Engineer: The target is a DUF1643 domain-containing protein from Lactiplantibacillus. Its site is made mostly of loops, with some helical residues, and our binder is a 69-residue minibinder with two helices.

Target sequence: MTVKSKQLAVGNTKSFTIQTESRFSKDGKHRLLLSYAWNDKLPSVLVITNFPGISNGLVSDLTTSLVINNVAVQGFGSVKLANLFSLVGGLGAKDAYTAGFVAATDQVILLEASKVNTVVIATGSFGSNNKRGKQRQNELLNQLKKADLISKVRWLVDDHGKPVHPLSTRKQWTLNDEKHAELPIKE

Starting binder: SAAEVDAIEFRISFAEGEIDTIRGGLRSMRDESGDNPSPATRDTMRRLRAVLRRLQRLLRALRRELARH

A model of the two together, with the target as the first chain:
């Protein structure tokens, strides 16, 4: 028994709508939040990486695409992206003396963390090992702890339990629980 | 000044970390794809190599700037 190919070609059509939003500081120098939503009946997630890419909700970058794909597979219906440093053009920026973030950076992260089901730390070796990245990550984690949001925190890790950035893993995401304010030192 | 040097060294450390991350991503894709990456994977690798080249140029520029201090 052979199924006719044109019947299969006229099969189920799936249509999706995605709402996007990007929020910048008034001077445009900081991307404070990038949001993608496709199903408001599913859980929501905030993902924290290191620096903004080129994504603005219409234009995308590889990190953003990997994040969206992975959280969608994990069963989330929306994702918000934020960064340890919010300065746009980070690696190429000439403002070497700035902190790379503003007061609104953490204010937005804390507000959005209170609204989502899960907060993912996806900062990899920058957040774990770089002097300034680690300092920023610890500051953020302390604020999340003080706001009683630390129970929402999960870590993007590799097969060995080490924190990784979305670009550093192509396998399905593994998220570790963060039940305490401190990271394992043995690693 | 000491503050200027510290800022340049921060950006150097960041660039070095991102380069390492991208090299890890490229290695992972090569391992996963073997001899015949899909067109989508090939495009992703091409984009990552372009980002890598930009980071390497930035790192060289930062190191030159640091050497003048």
């Amino acid at each position: 028994m052979t199924v006719k190919s044109k019947q299969l070609a006229v099969g189920n059509t799936k249509s999706f709508t995605i709402q996007t939003e990007s929020r910048f500081s008034k001077d445009g120098k900081h991307r404070l939040l990038l949001s993608y939503a496709w199903n408001d009946k599913l859980p929501s997630v905030l993902v924290i990486t290191n620096f903004p890419g080129i994504s603005n909700g219409l234009v995308s970058d590889l990190t953003t695409s990997l994040v969206i794909n992975n959280v969608a597979v994990q069963g989330f219906g929306s994702v918000k992206l934020a960064n340890l440093f919010s300065l746009v053009g980070g690696l190429g920026a000439k403002d070497a003396y700035t902190a790379g973030f503003v007061a609104a950076t953490d204010q937005v992260i804390l507000l959005e963390a209170s609204k989502v089901n899960t907060v993912v730390i996806a900062t990899g070796s920058f957040g774990s090992n770089n002097k300034r990245g680690k300092q920023r990550q610890n500051e953020l984690l302390n604020q999340l702890k003080k706001a009683d949001l630390i129970s929402k925190v999960r870590w993007l890790v590799d097969d060995h339990g080490k924190p990784v950035h979305p670009l550093s893993t192509r396998k399905q995401w593994t998220l570790n629980d963060e039940k305490h304010a401190e990271l394992p030192i043995k690693e | 000044s000491a503050a200027e040097v510290d800022a340049i060294e921060f950006r150097i450390s960041f660039a070095e970390g991102e380069i390492d991350t991208i090299r890890g991503g490229l290695r992972s894709m090569r391992d996963e794809s073997g001899d015949n990456p899909s067109p989508a994977t090939r495009d992703t690798m091409r984009r990552l190599r372009a980002v890598l080249r930009r980071l390497q140029r930035l790192l060289r520029a930062l190191r030159r700037e640091l050497a003048r201090h």

How do they meet?

Analyst: These structures and outcomes are computed, with effects judged from interface scores rather than experiments. On the binder's first helix, Phe10 and Phe14 lie against a hydrophobic patch that includes target Phe51 and Phe126. Binder Asp6 forms a salt bridge with target Arg132, and binder Arg11 hydrogen-bonds to the backbone of target Leu91. The second helix brings Leu55 and Leu58 against that same leucine.

Engineer: What happens on changing binder aspartate 6 to alanine?

Analyst: Predicted affinity is about the same. The salt bridge to target Arg132 goes, while binder Ala6 and Ala3 both settle against target Tyr97. The new packing may offset the lost charge pair. The starting design stays in place.

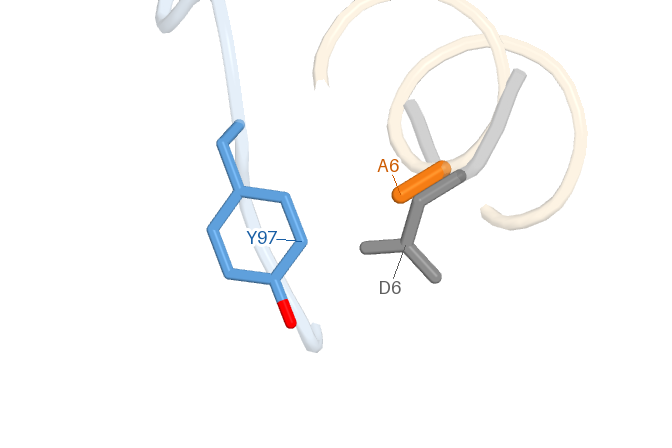
Aspartate 6 to alanine near target Tyr97, with the old binder laid onto the new pose, the old side chain gray, the new one orange and target residues blue. Each close-up shows one of several predicted models, with close polar atoms joined by dashes; the discussion ignores those that don't recur across predictions.

Engineer: And serine 28 to proline, farther along the first helix?

Analyst: The score is essentially level, so serine stays. Serine grazes target Arg170, and proline grazes both that residue and Ser168. Binder Ala15 and Glu18 pick up contacts with target Leu91 and Phe51, respectively, without a net benefit.

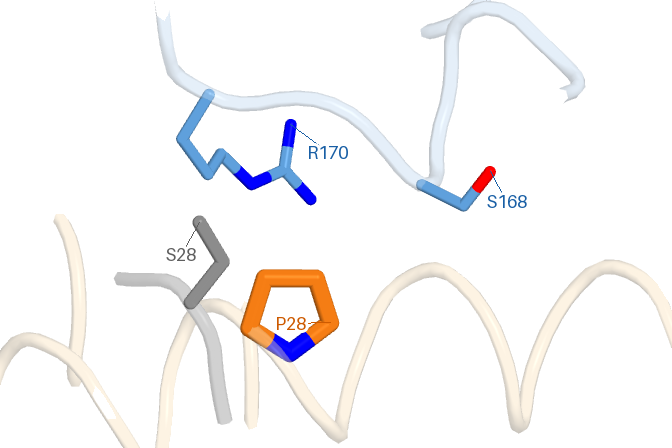
Serine 28 to proline, beside target Ser168 and Arg170.

Engineer: What about leucine 58 to alanine, on the second helix?

Analyst: Predicted affinity increases greatly, making this the best design so far. Leucine rests against target Leu91, whereas alanine hardly reaches it, and binder Arg11 now packs there. Trimming the side chain may let that target loop sit more comfortably against the binder. Ala58 is carried forward.

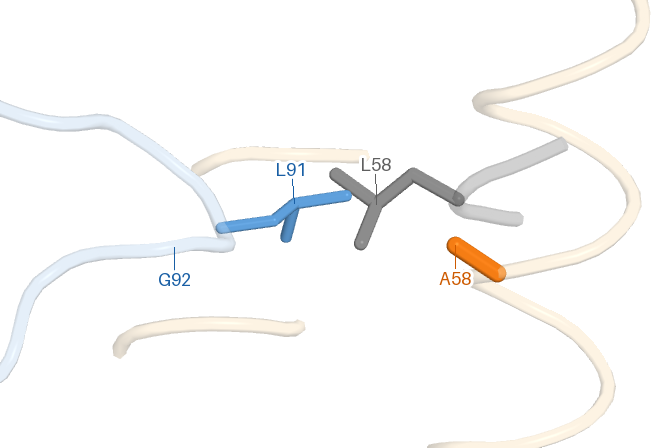
Leucine 58 to alanine, beside target Leu91 and Gly92.

Engineer: From there, how do phenylalanine 10 to tyrosine and serine 28 to lysine fare together?

Analyst: They bring a large predicted loss and are dropped. In the best design so far, Phe10 nestles among target Phe51, Phe85, Leu87, Ala99 and Gly100. This variant sits differently, with tyrosine hydrogen-bonding to target Asn50 and His165, while lysine loses the serine's contact with target Ser168. Either replacement could be responsible.

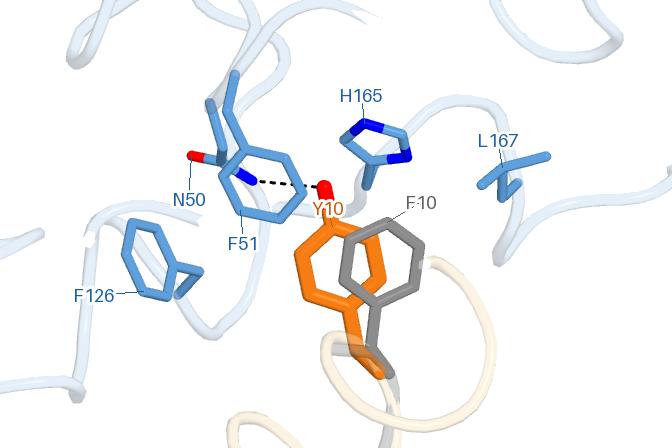
Phenylalanine 10 to tyrosine near target Asn50, Phe51 and His165, with the old binder laid onto the new pose.

Engineer: Suppose we change glutamate 16 to lysine and aspartate 20 to serine, both on the first helix?

Analyst: That variant is predicted to bind far more weakly. Binder Glu16 hydrogen-bonds to target Asn130, and binder Asp20 to target Ser125. With both replaced, no reliable pose emerges. Losing these carboxylates, or making the helix more positive, may disrupt its alignment.

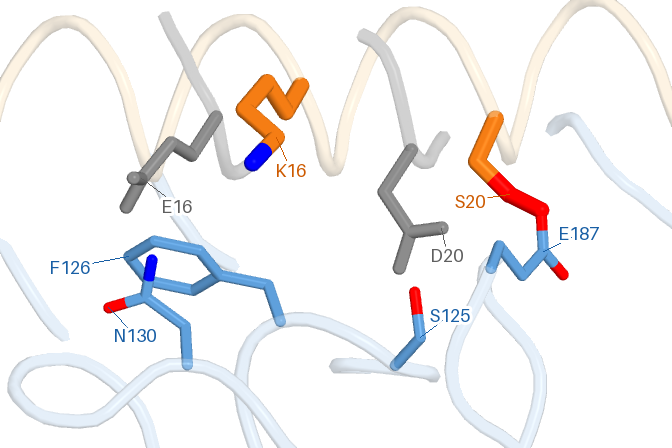
Glutamate 16 to lysine and aspartate 20 to serine, with target Ser125, Phe126 and Asn130.

Engineer: What does phenylalanine 14 to leucine do?

Analyst: It leaves predicted affinity about where it is, and is not kept. Leucine holds on to target Phe51 but trades Gly90 and Leu91 for Phe85 and Phe126. Nearby, the hydrogen bond to target Asn130 passes from binder Glu16 to the backbone of Ser13. An aromatic ring appears dispensable at position 14.

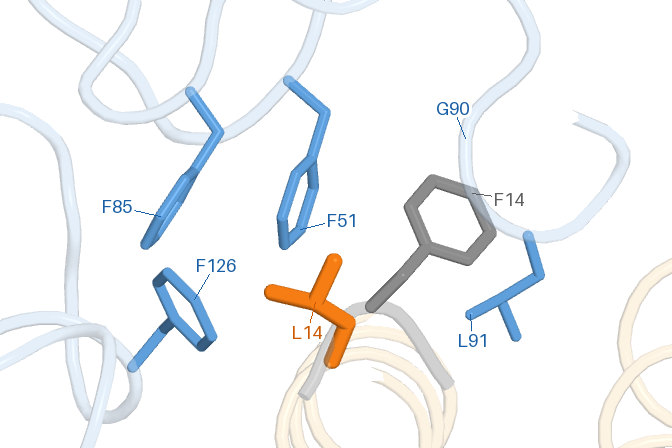
Phenylalanine 14 to leucine, among target Phe51, Phe85, Leu91 and Phe126.

Engineer: And phenylalanine 10 to leucine, with leucine 48 to isoleucine on the second helix?

Analyst: The pair is far inferior by the score, and the binder cannot be placed with confidence. Binder Leu48 has no consistent target contact in the best design so far, whereas Phe10 fills a hydrophobic pocket. Losing the ring is the likelier cause, though it is not isolated here.

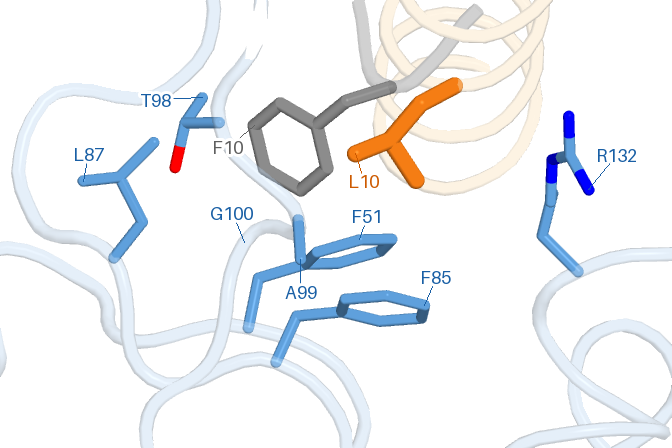
Phenylalanine 10 to leucine, with target Phe51, Phe85, Leu87 and Ala99.

Engineer: How about glycine 25 to lysine, in the first helix?

Analyst: Predicted affinity decreases sharply. Glycine just brushes target Leu167 and Ser168, and the lysine variant finds no convincing fit. There may be too little room for a long, charged side chain where the helix passes the target.

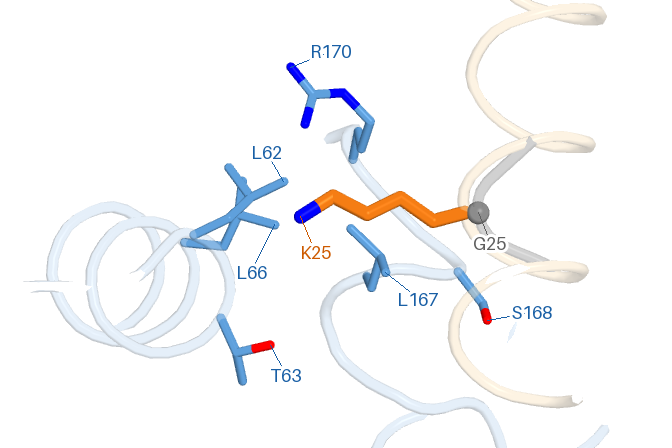
Glycine 25 to lysine near target Leu62, Leu167 and Ser168, with the variant laid onto the earlier pose.

Engineer: What comes of alanine 3 to glutamate, near the binder's amino terminus?

Analyst: It is predicted to bind more weakly. Both side chains lie against target Tyr97, so the contacts do not explain the loss. A small nonpolar group may simply suit that ring better than a carboxylate.

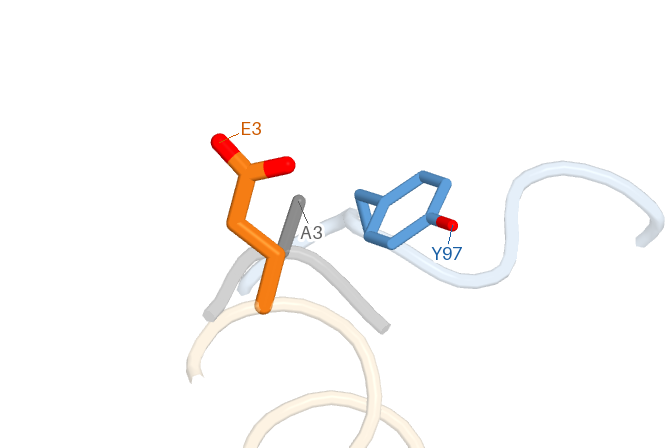
Alanine 3 to glutamate, beside target Tyr97.

Engineer: And phenylalanine 10 to lysine?

Analyst: The predicted loss is large, and no dependable pose remains. Phenylalanine's neighbors, including target Phe51, Phe85 and Leu87, are nonpolar. Lysine would probably pay heavily to bury its charge among them, and it lacks the ring's broad packing surface.

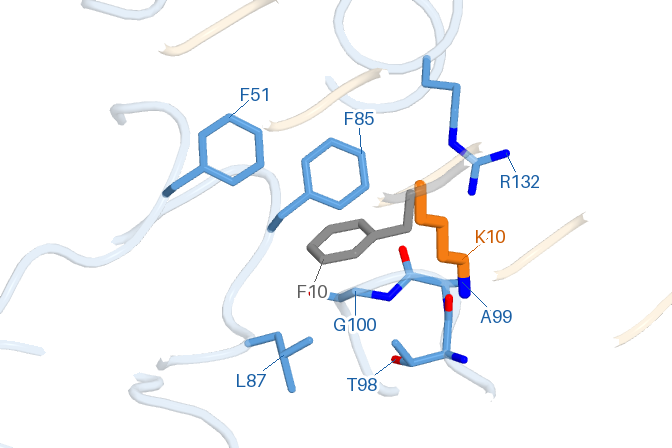
Phenylalanine 10 to lysine near target Phe51, Phe85 and Leu87, with the variant laid onto the earlier pose.

Engineer: What if aspartate 6 to threonine accompanies phenylalanine 10 to tyrosine?

Analyst: Predicted affinity decreases greatly. The replacements alter both the salt bridge partner of target Arg132 and the ring in the pocket, and the binder's placement becomes uncertain. With no trustworthy new contacts to read, their effects cannot be separated.

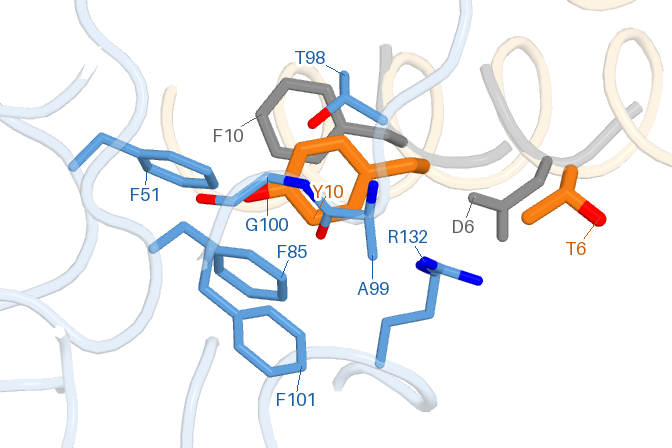
Aspartate 6 to threonine and phenylalanine 10 to tyrosine near target Phe51, Phe85 and Arg132, with the variant laid onto the earlier pose.

Engineer: How does the binder respond to alanine 7 to asparagine and leucine 62 to asparagine, one on each helix?

Analyst: It is inferior by the score. Binder Ala7 touches target Ala96, while asparagine meets Asp95 and hydrogen-bonds to Thr98 and the Tyr97 backbone. However, binder position 62 loses its light touch on target Leu91, and binder Arg11 loses its bond to the target's Ala93 backbone. The added hydrogen bonds may not repay those losses and the cost of shedding water.

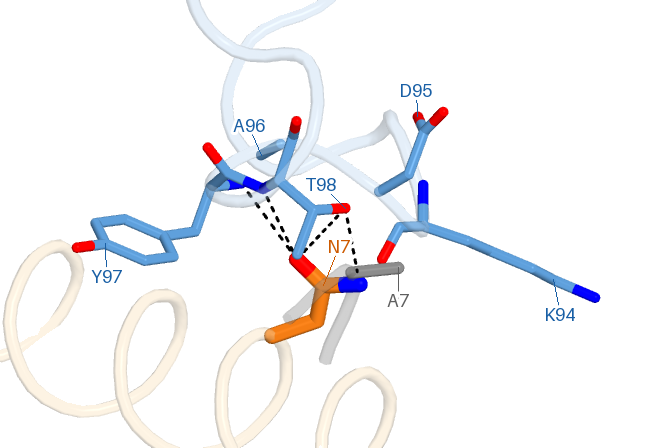
Alanine 7 to asparagine, alongside target Asp95, Ala96, Tyr97 and Thr98.

Engineer: What about leucine 55 to glutamate with alanine 58 to valine?

Analyst: This variant is predicted to bind much more weakly, with no clear binding pose. Both original residues skim target Leu91 from the second helix. A charge beside that nonpolar side chain could be costly, as could renewed bulk at position 58.

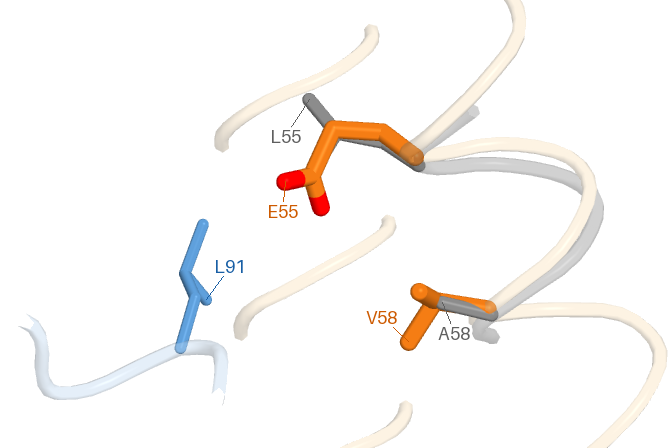
Leucine 55 to glutamate and alanine 58 to valine, beside target Leu91.

Engineer: And glycine 24 to leucine, back on the first helix?

Analyst: Predicted affinity decreases. Glycine scarcely meets target Ser168, whereas leucine presses against it. A bulky hydrocarbon may be a poor partner for that small polar residue, despite the extra contact.

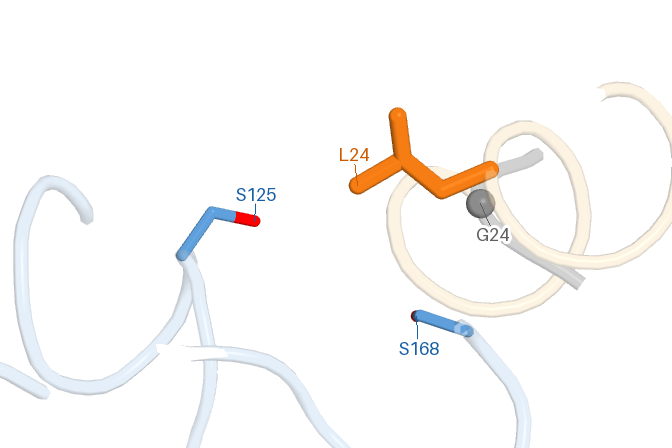
Glycine 24 to leucine, with target Ser125 and Ser168.

Engineer: How do phenylalanine 14 to tryptophan and aspartate 20 to histidine compare?

Analyst: Together they give a predicted loss. Tryptophan keeps target Phe51, Gly90 and Leu91 and adds Leu87, while histidine preserves the hydrogen bond to target Ser125. Binder Glu16 loses its bond to target Asn130, but that also happens with Leu14 at no cost, so the contacts offer no clear explanation.

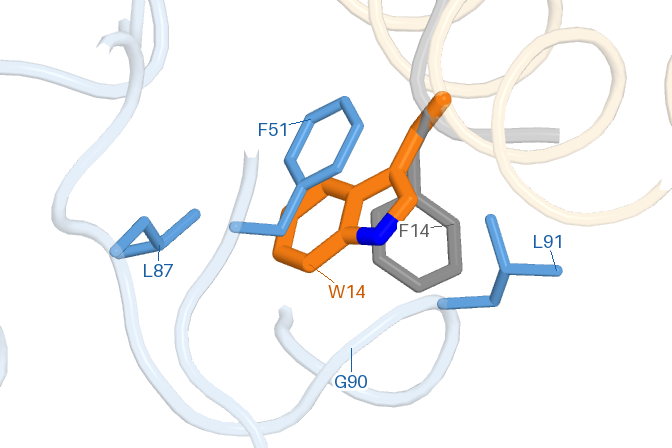
Phenylalanine 14 to tryptophan, among target Phe51, Leu87, Gly90 and Leu91.

Engineer: What follows from serine 13 to leucine with phenylalanine 14 to histidine?

Analyst: The variant is predicted to bind more tightly and becomes the best design so far. Binder Ser13 contacts target Arg132, and leucine extends that reach to Phe85 and Phe126. Histidine keeps the phenylalanine's partners, and binder Leu55 closes onto target Leu91. Fuller hydrophobic packing plausibly outweighs the losses, which include binder Glu9's salt bridge to target Arg132 and binder Glu16's bond to target Asn130. Both replacements carry forward, though neither can be credited alone.

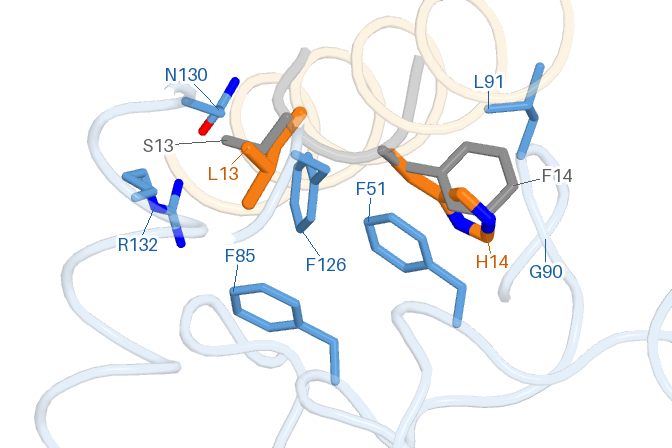
Serine 13 to leucine and phenylalanine 14 to histidine, with target Phe51, Phe85, Leu91, Phe126 and Arg132.

Engineer: And phenylalanine 10 to tyrosine with arginine 54 to tyrosine?

Analyst: That pair is superior by the score, and both are kept. On the second helix, Arg54 has no lasting target contact, but Tyr54 lies against target Leu91, where binder Arg11 also gains packing. Binder Tyr10 stays among target Phe85, Leu87, Ala99 and Gly100, though it leaves Phe51. Since Tyr10 also appears in two much poorer variants, its effect may depend on the surrounding sequence, and it may be merely tolerated here.

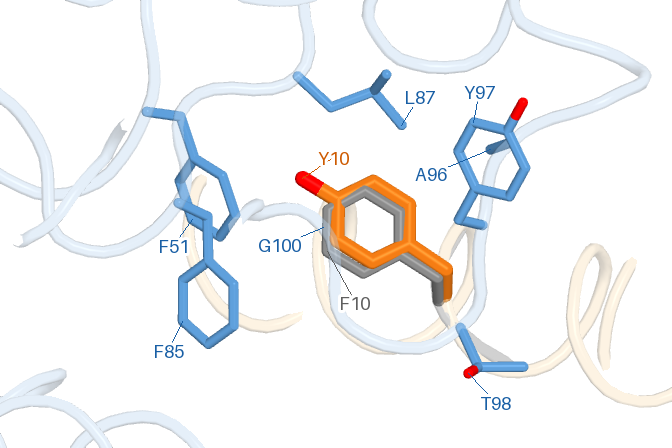
Phenylalanine 10 to tyrosine, with target Phe51, Phe85, Leu87 and Gly100.

Engineer: Which design is best overall?

Analyst: The one combining Tyr10, Leu13, His14, Tyr54 and Ala58. Its predicted affinity is far above the start's, and its interface is modelled with confidence.

Final binder: SAAEVDAIEYRILHAEGEIDTIRGGLRSMRDESGDNPSPATRDTMRRLRAVLRYLQRALRALRRELARH

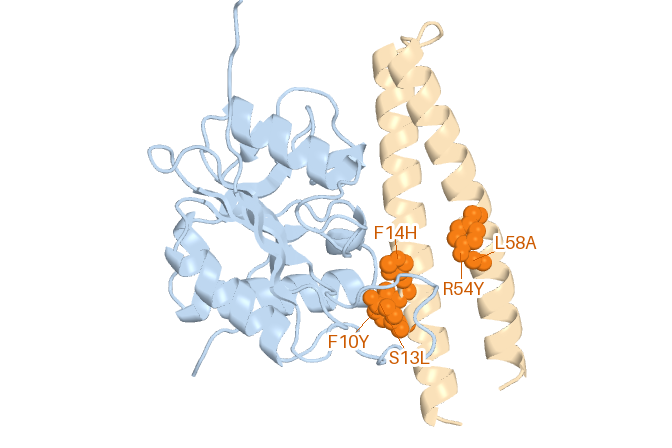
The whole final complex, with the target pale blue, the binder pale orange and side chains that differ from the start as orange spheres.

Engineer: What does this target want from a binder?

Analyst: The predictions favor a first helix with an aromatic ring at position 10, against target Phe85 and Leu87, and a hydrophobic residue at 13, reaching target Phe85 and Phe126. Position 14 covers target Phe51 and accepts phenylalanine, leucine or, alongside Leu13, histidine. Around target Leu91, they favor packing from binder Arg11, Tyr54 and Leu55, with a small side chain at 58, the only gain traced to a single replacement.

Polar contacts flank this core in the model: binder Arg11 bonds to the backbone of target Leu91 and Ala93, and binder Asp20 to target Ser125 and the Phe126 backbone. Farther along, binder Thr21, Ser28, Met29 and Glu32 line the target stretch from His165 to Lys171.

The predictions disfavor lysine at binder position 10, glutamate at 3, and large side chains in place of Gly24 or Gly25. On the less certain evidence of paired replacements, they also discourage leucine at 10, a charge at 55, and removing both acids at 16 and 20.